# An antibody Fv against a Gloeobacter ferredoxin

The target is a ferredoxin from Gloeobacter, possibly a single domain of the full protein. Its binding site is a helical surface bearing charged and hydrophobic side chains, flanked by a loop near the N-terminus.

Target: MDGSQPAGSVQDQMWRCIDLCLSAHHMCLATAMHRIELGGEAADLAQVRLLLDCAELCQTHANLMSRQSEFHVRVSPLCAEACNRAATACEMLKDDPQAQACAKACRLASESCEKMTYAGSALGATA

Starting Fv: VH: EVQLQQSGAELVKPGASVKLSCTASGFTDDYDYMHWVKQRPEQGLEWIGRIIPGVSFAKYDPKFQGKATITADTSSNTAYLQLSSLTSEDTAVYYCARDSPMDYWGQGTTLTVSS VL: DIVLTQSQKFMSTSVGDRVSVTCKASQNINNDLAWYQQKPGQSPKALIYSASTRFSGVPDRFTGSGSGTDFTLTISNVQSEDLAEYFCQQSYSEPLTFGGGTKLEIK

This is the structural model for those sequences.
Amino acid sequence: MDGSQPAGSVQDQMWRCIDLCLSAHHMCLATAMHRIELGGEAADLAQVRLLLDCAELCQTHANLMSRQSEFHVRVSPLCAEACNRAATACEMLKDDPQAQACAKACRLASESCEKMTYAGSALGATA
Amino acid sequence: EVQLQQSGAELVKPGASVKLSCTASGFTDDYDYMHWVKQRPEQGLEWIGRIIPGVSFAKYDPKFQGKATITADTSSNTAYLQLSSLTSEDTAVYYCARDSPMDYWGQGTTLTVSS
Amino acid sequence: DIVLTQSQKFMSTSVGDRVSVTCKASQNINNDLAWYQQKPGQSPKALIYSASTRFSGVPDRFTGSGSGTDFTLTISNVQSEDLAEYFCQQSYSEPLTFGGGTKLEIK
Repeated sequence: MDGSQPAGSVQDQMWRCIDLCLSAHHMCLATAMHRIELGGEAADLAQVRLLLDCAELCQTHANLMSRQSEFHVRVSPLCAEACNRAATACEMLKDDPQAQACAKACRLASESCEKMTYAGSALGATA
Repeated sequence: EVQLQQSGAELVKPGASVKLSCTASGFTDDYDYMHWVKQRPEQGLEWIGRIIPGVSFAKYDPKFQGKATITADTSSNTAYLQLSSLTSEDTAVYYCARDSPMDYWGQGTTLTVSS
Repeated sequence: DIVLTQSQKFMSTSVGDRVSVTCKASQNINNDLAWYQQKPGQSPKALIYSASTRFSGVPDRFTGSGSGTDFTLTISNVQSEDLAEYFCQQSYSEPLTFGGGTKLEIK
């Protein structure tokens, strides 16, 4: 993808991805509740469900990486997609600091999950 | 070009607290780690912990839980290490370092804890 | 915590020689080991990651090898500016840990 490769080992990249996923997990849970408290369009069922789904995928992905499960490569792209959609949902609340922080956490987690998939391709496991 | 500029040397009394700073120039990646590392001549290098400044997510070596607090202010590109309840064992040079692996290091801050 | 042991605290060599610095991990850490150089009065500088991959700008005379528990940093054609202390560091498990260091003196 981009011409600059991460300088660290696969394990260093994995630690970063774990931490970003745990941060996104927390932010998604907190922001789902925040949207419910705001009410109205912010509390839309589909948006709240998306945040809860993203939180669950982020925790699962972090757990798989923490124990070096072979399944993390299958979950990584799914986690990235969920994070991107969650970030978009949060960005729609333009003047909401909680939602904007959640969106940032999700964008960074998604980017890291994508890089984690790339770093794992040397094993041929992404297929 | 990435540079890490650390705050100046500190001389403090036991029991006090201190807050050391590390300001980055040239950083644009919000998910780069900032690490803090303690160096003493006889004990070598010790990893204190790290933070992802973009999401304020910090983790610590358990030995430094309760002693160290790592924070960051992304608007000023500055990371902080706060050390509490200082003792002579906290006398050391403290480094900030960017990312994993730690490919950019600050110049170090000497902390002296003396009665 | 994973303990990294650098059994030689001091080594002496001459310009042009080949020297090897060793690092032994208390358990398998795969290839998740980095090497750092610290010259007197300076901050550490990264040399090697993933046991054997040089950082950009690091001279070819620095090579890393090993996996599992036994790792080696080899400096071929030693130069006077290689006077430094060398540390290994693992990232396999948190907390991250460093070896005790090996001071290289140049005759």

Each antibody chain is numbered sequentially from its first residue. All structures and changes in binding described here are computed, and none has been checked by measurement.

At the start, the heavy chain surrounds target Arg16, Asp19 and Leu20, while the light chain meets Gln11, Asp12, Trp15 and the loop. Each mutant is made from the working design, the best so far, and compared with it.

## The helical face and its rim

Heavy Y31D brings a predicted gain. In CDR-H1, Tyr31 packs against target Arg16 and Leu20 and hydrogen-bonds to Lys115, whereas Asp31 lies against Leu108, near the like charge of Glu111. Heavy Arg50 also loses its salt bridge to target Asp19. These contacts do not explain the gain, although an acid may suit the basic residues nearby. Asp31 enters the working design.

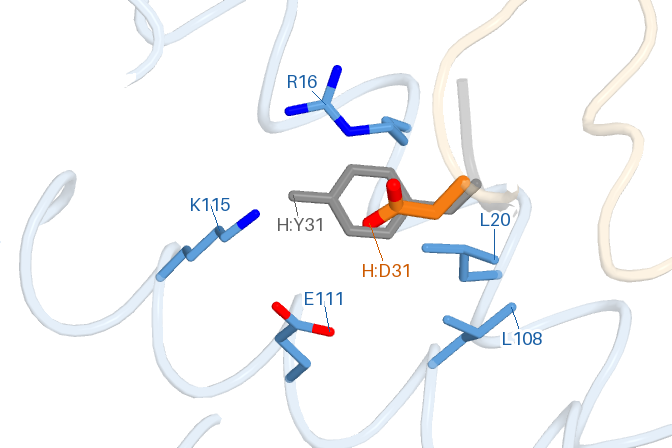
Heavy Y31D, with the old side chain gray, the new one orange, and target Arg16, Leu20, Leu108, Glu111 and Lys115 blue. Here and below, any dashes link polar atoms that lie close in one sampled model; the text follows the consensus of the predictions, so the two can differ.

With heavy S100Y, predicted affinity falls sharply. Ser100 in CDR-H3 sits against target Asp12, and the tyrosine mutant has no reliable modelled pose. The ring probably needs more room than this spot offers, so serine stays.

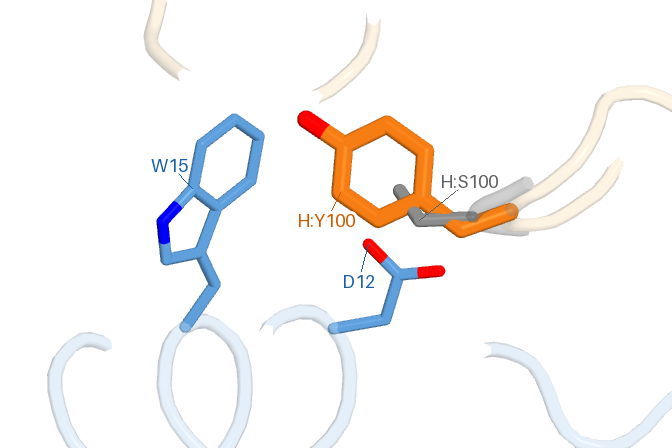
Heavy S100Y beside target Asp12 and Trp15.

Light D32N leaves predicted affinity essentially unchanged and is not adopted. Acid and amide both pack against target Gln11, suggesting that this CDR-L1 contact does not depend on charge.

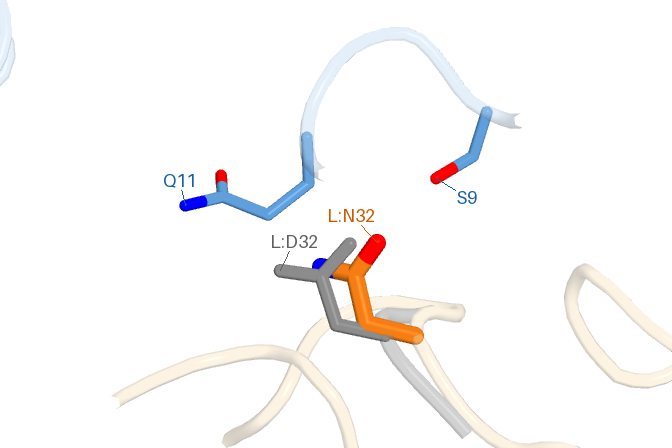
Light D32N near target Ser9 and Gln11.

## Arg16 and the N-terminal loop of the target

Heavy D99Y makes the modelled interaction stronger. Asp99 in CDR-H3 gives up a salt bridge to target Arg16, and the tyrosine packs on Pro6 instead, a natural partner for an aromatic ring. Meanwhile heavy Asp31 gains a salt bridge and a backbone hydrogen bond to Arg16, and heavy Asp32 packs against that arginine. The benefit plausibly comes from engaging the loop while CDR-H1 takes over Arg16. Tyr99 is carried forward.

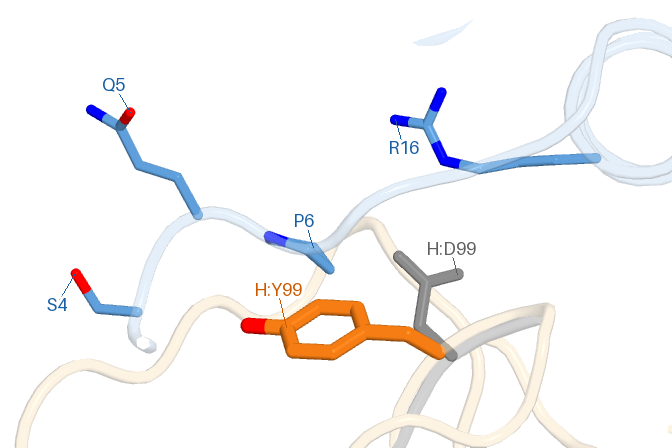
Heavy D99Y with target Ser4, Gln5, Pro6 and Arg16.

Heavy Y99K produces no clear predicted change. Lysine only grazes target Ser4, and both the Pro6 contact and the packing of heavy Asp32 on Arg16 disappear. The contacts do not show why this costs so little. The working design keeps tyrosine.

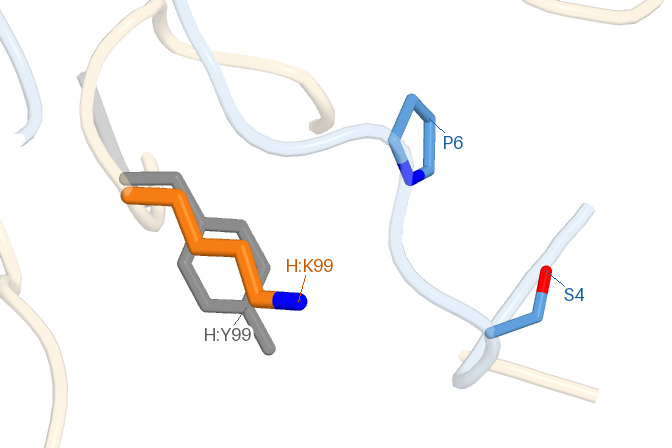
Heavy Y99K near target Ser4 and Pro6.

For light S50R, the result is a large predicted loss. Ser50 in CDR-L2 just brushes target Ser9. Arginine packs against it, but light Asp32 loses contact with target Gln11, and light Ser91 loses its hydrogen bond to Asp12. The long, charged side chain seems to unseat its neighbours, and it is discarded.

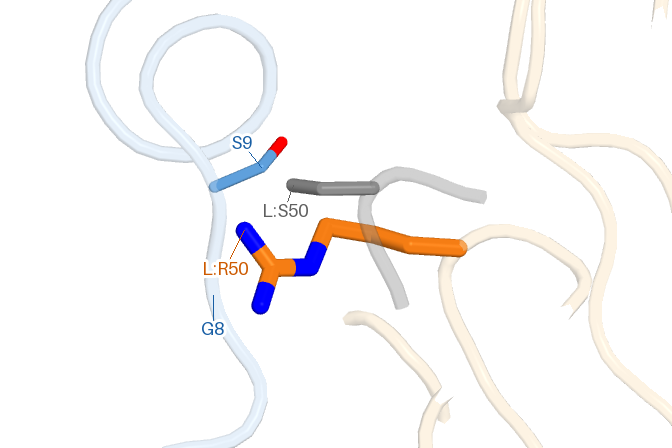
Light S50R beside target Gly8 and Ser9.

Predicted affinity decreases with heavy D31T. Threonine preserves the backbone hydrogen bond to target Arg16 and the packing on Leu108, but cannot form the salt bridge. That charge pair apparently outweighs any repulsion from target Glu111, and Asp31 remains.

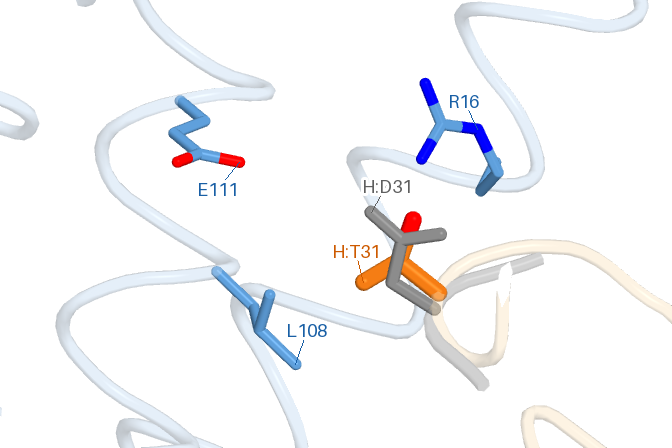
Heavy D31T among target Arg16, Leu108 and Glu111.

Heavy Y99T weakens the modelled interaction and is set aside. The short side chain leaves target Pro6 and finds no lasting partner, while heavy Asp32 stops packing on Arg16. Lysine loses the same contacts without a clear penalty, so the difference may lie in its ability to reach the loop at all.

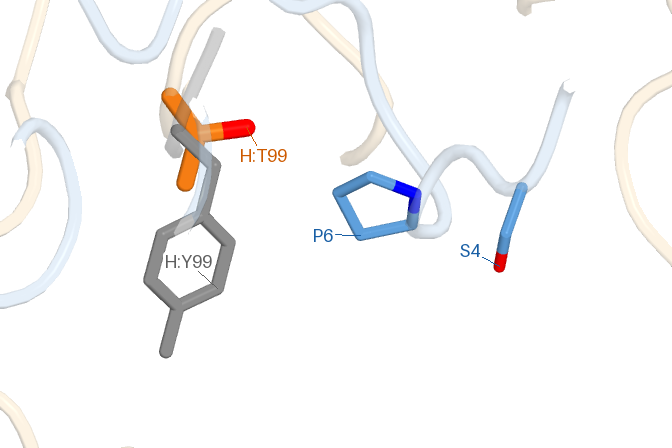
Heavy Y99T with target Ser4 and Pro6.

Light S50T is neutral in the prediction, so serine is retained. Threonine turns a glancing contact with target Ser9 into packing, without the disruption seen with arginine. The position appears to tolerate small polar residues, with little reward for closer contact.

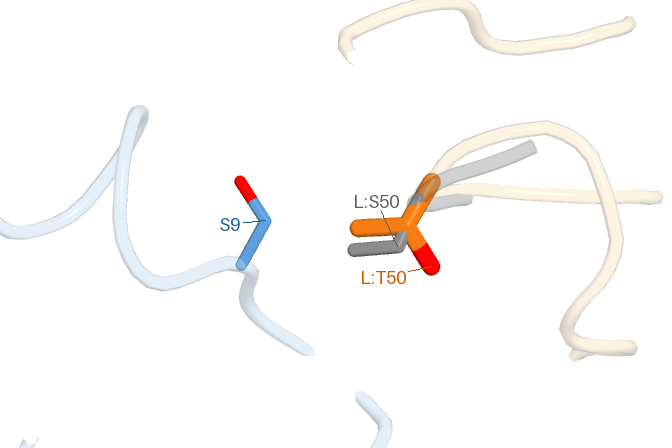
Light S50T next to target Ser9.

## Around target Asp12, Arg16 and Asp19

Restoring tyrosine through heavy D31Y causes a steep fall in predicted affinity. The mutation removes the acid paired with target Arg16, and no dependable pose emerges. Tyr31 is accommodated in the starting design, but there heavy Asp99 supplies a salt bridge to Arg16. With tyrosine at both positions, the arginine probably has too little acidic support. Asp31 stays.

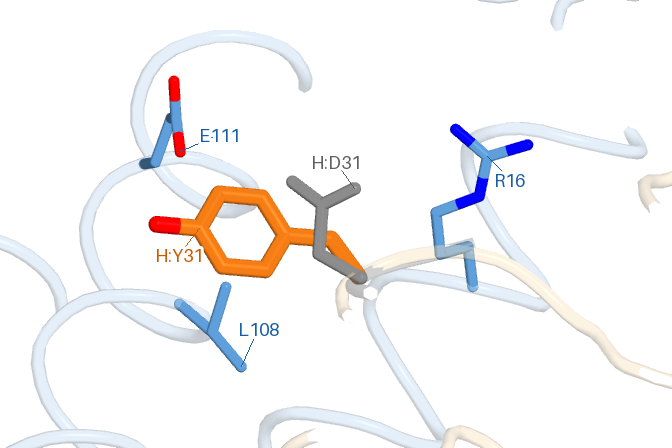
Heavy D31Y with target Arg16, Leu108 and Glu111.

Light S91Y gives a large predicted loss and is dropped. Ser91 in CDR-L3 hydrogen-bonds to target Asp12 and makes a backbone hydrogen bond with Trp15, whereas the mutant cannot be placed with confidence. A bulky ring likely crowds a site where a small hydroxyl fits closely.

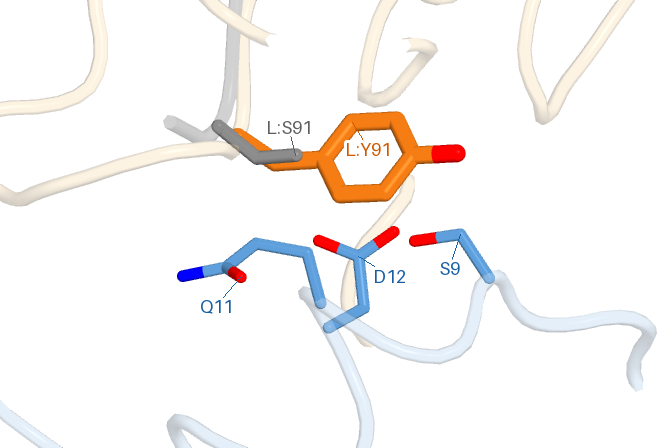
Light S91Y laid onto the earlier design's pose, with target Ser9, Gln11 and Asp12.

The modelled interaction gets much weaker with heavy D32G. Asp32 in CDR-H1 both packs against target Arg16 and forms a salt bridge to it, and the glycine mutant's pose is uncertain. Glycine removes the side chain and may also loosen the CDR, two effects this mutant cannot separate. Aspartate is kept.

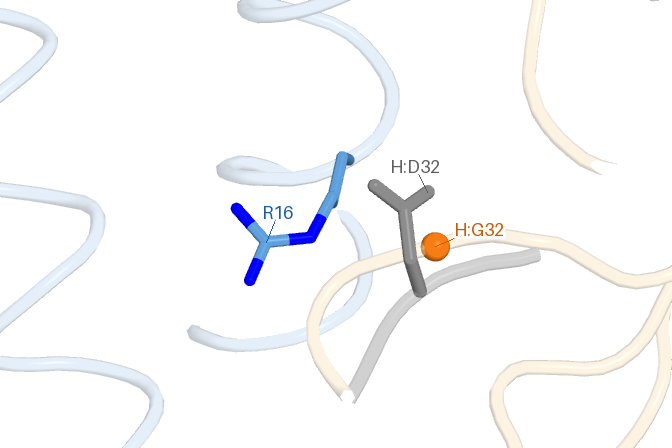
Heavy D32G laid onto the earlier design's pose, with target Arg16.

Predicted affinity rises with light P95V. Neither proline nor valine at this CDR-L3 position makes a steady contact with the target, yet heavy Arg50 regains its salt bridge to target Asp19. The effect is presumably indirect, perhaps because replacing the rigid proline adjusts how CDR-L3 sits against the heavy chain. Val95 joins the working design.

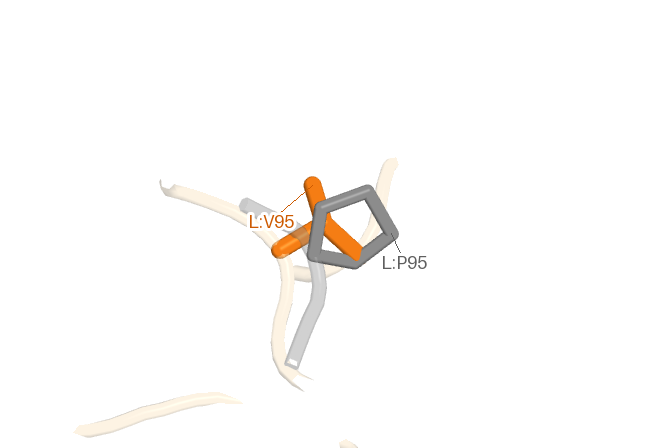
Light P95V, with no target residue close enough to be drawn.

Heavy Y99D, a return to the original residue, gives a predicted loss. Asp99 recovers its salt bridge to target Arg16 at the expense of the Pro6 contact. Heavy Asp31 loses its own bridge and its packing on Leu108, and heavy Asp32 no longer packs on Arg16. In exchange, heavy Asp30 packs on target Lys104 and Leu108, and heavy Gly54 forms a backbone hydrogen bond to Lys104, but these seem not to compensate. The acids at heavy 31 and 99 appear to compete for one arginine, and Tyr99 stays.

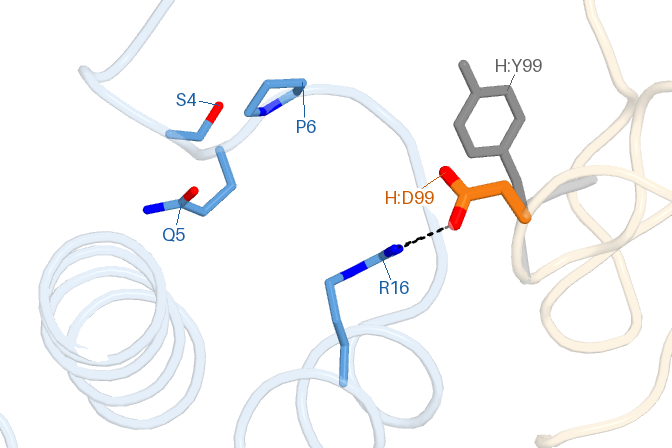
Heavy Y99D beside target Ser4, Gln5, Pro6 and Arg16.

## Target Trp15 and the edge of the site

Light E94S makes little difference to predicted affinity and is not taken up. Both residues pack on target Trp15 from CDR-L3, and serine removes a like charge near Asp19. That repulsion may be mild, perhaps because heavy Arg50 and Lys59 already pair with the target's acid.

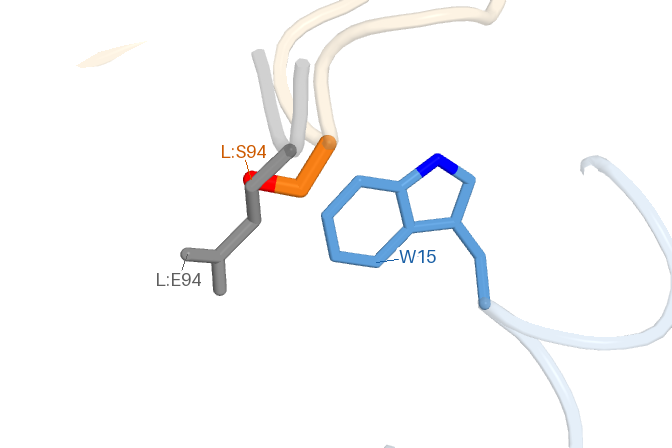
Light E94S against target Trp15.

With heavy Y104F, the modelled interaction holds steady. Tyr104 in CDR-H3 only skims target Ser4, and phenylalanine makes no persistent contact, so the hydroxyl seems to contribute little. The working design is unchanged.

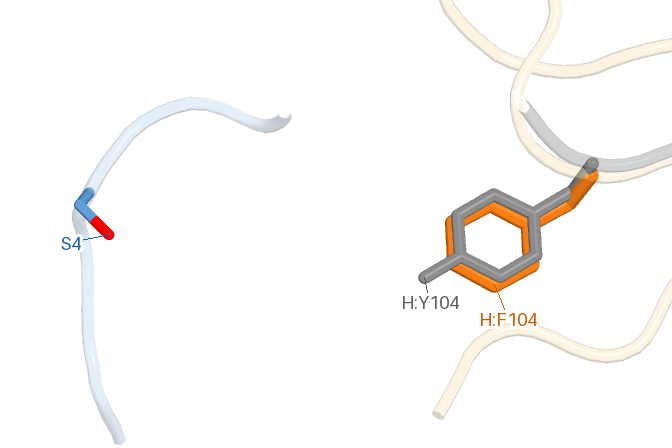
Heavy Y104F near target Ser4.

Light Y49P yields neither a predicted gain nor a loss, and is left out. The framework tyrosine packs on target Ala7 and Gly8, while proline makes only faint contact with Pro6 and Ala7. Light Asp32 gains a hydrogen bond to target Ser9, and heavy Asp32 loses its packing on Arg16. These shifts may roughly cancel.

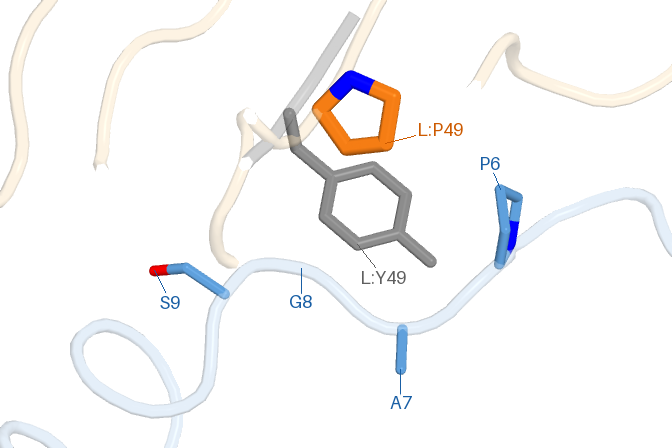
Light Y49P along target Pro6, Ala7, Gly8 and Ser9.

## The interface as a whole

The best design carries heavy Y31D/D99Y and light P95V. It shows a large predicted gain over the start, and its interface is modelled with confidence.

Final Fv: VH: EVQLQQSGAELVKPGASVKLSCTASGFTDDDDYMHWVKQRPEQGLEWIGRIIPGVSFAKYDPKFQGKATITADTSSNTAYLQLSSLTSEDTAVYYCARYSPMDYWGQGTTLTVSS VL: DIVLTQSQKFMSTSVGDRVSVTCKASQNINNDLAWYQQKPGQSPKALIYSASTRFSGVPDRFTGSGSGTDFTLTISNVQSEDLAEYFCQQSYSEVLTFGGGTKLEIK

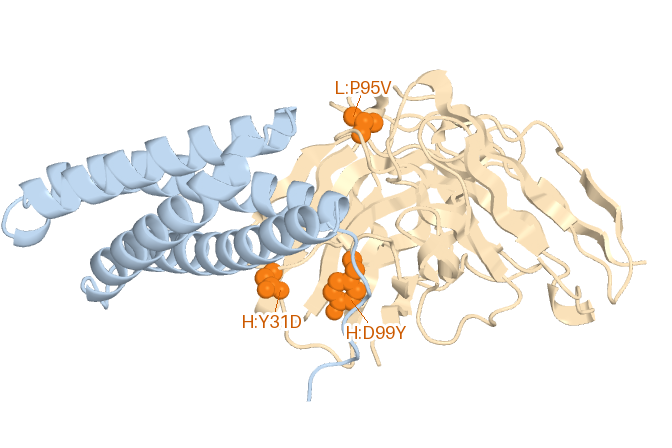
The final complex, with the target pale blue, the binder pale orange and the side chains that differ from the start as orange spheres.

The predictions favor a binder that meets target Arg16 with acids at heavy 31 and 32. This frees heavy 99 for a long side chain reaching the N-terminal loop, such as tyrosine on Pro6, although lysine does about as well. Target Asp19 is held by heavy Tyr33, Arg50 and Lys59, with valine at light 95 apparently helping from a distance. Heavy Ile52, Val55 and Phe57 cover the surface around target Leu20, Leu22 and Ser23, and heavy Asp30 pairs with Lys104, but these positions are untested by mutation.

Near target Asp12, the models prefer the small serines at heavy 100 and light 91, and beside Ser9 a small polar residue at light 50. Light 32, 49 and 94 and heavy 104 each tolerate the one substitution tried. The predictions argue against bulky rings beside Asp12, arginine at light 50, a short side chain at heavy 99, and removing either of the CDR-H1 acids that hold Arg16.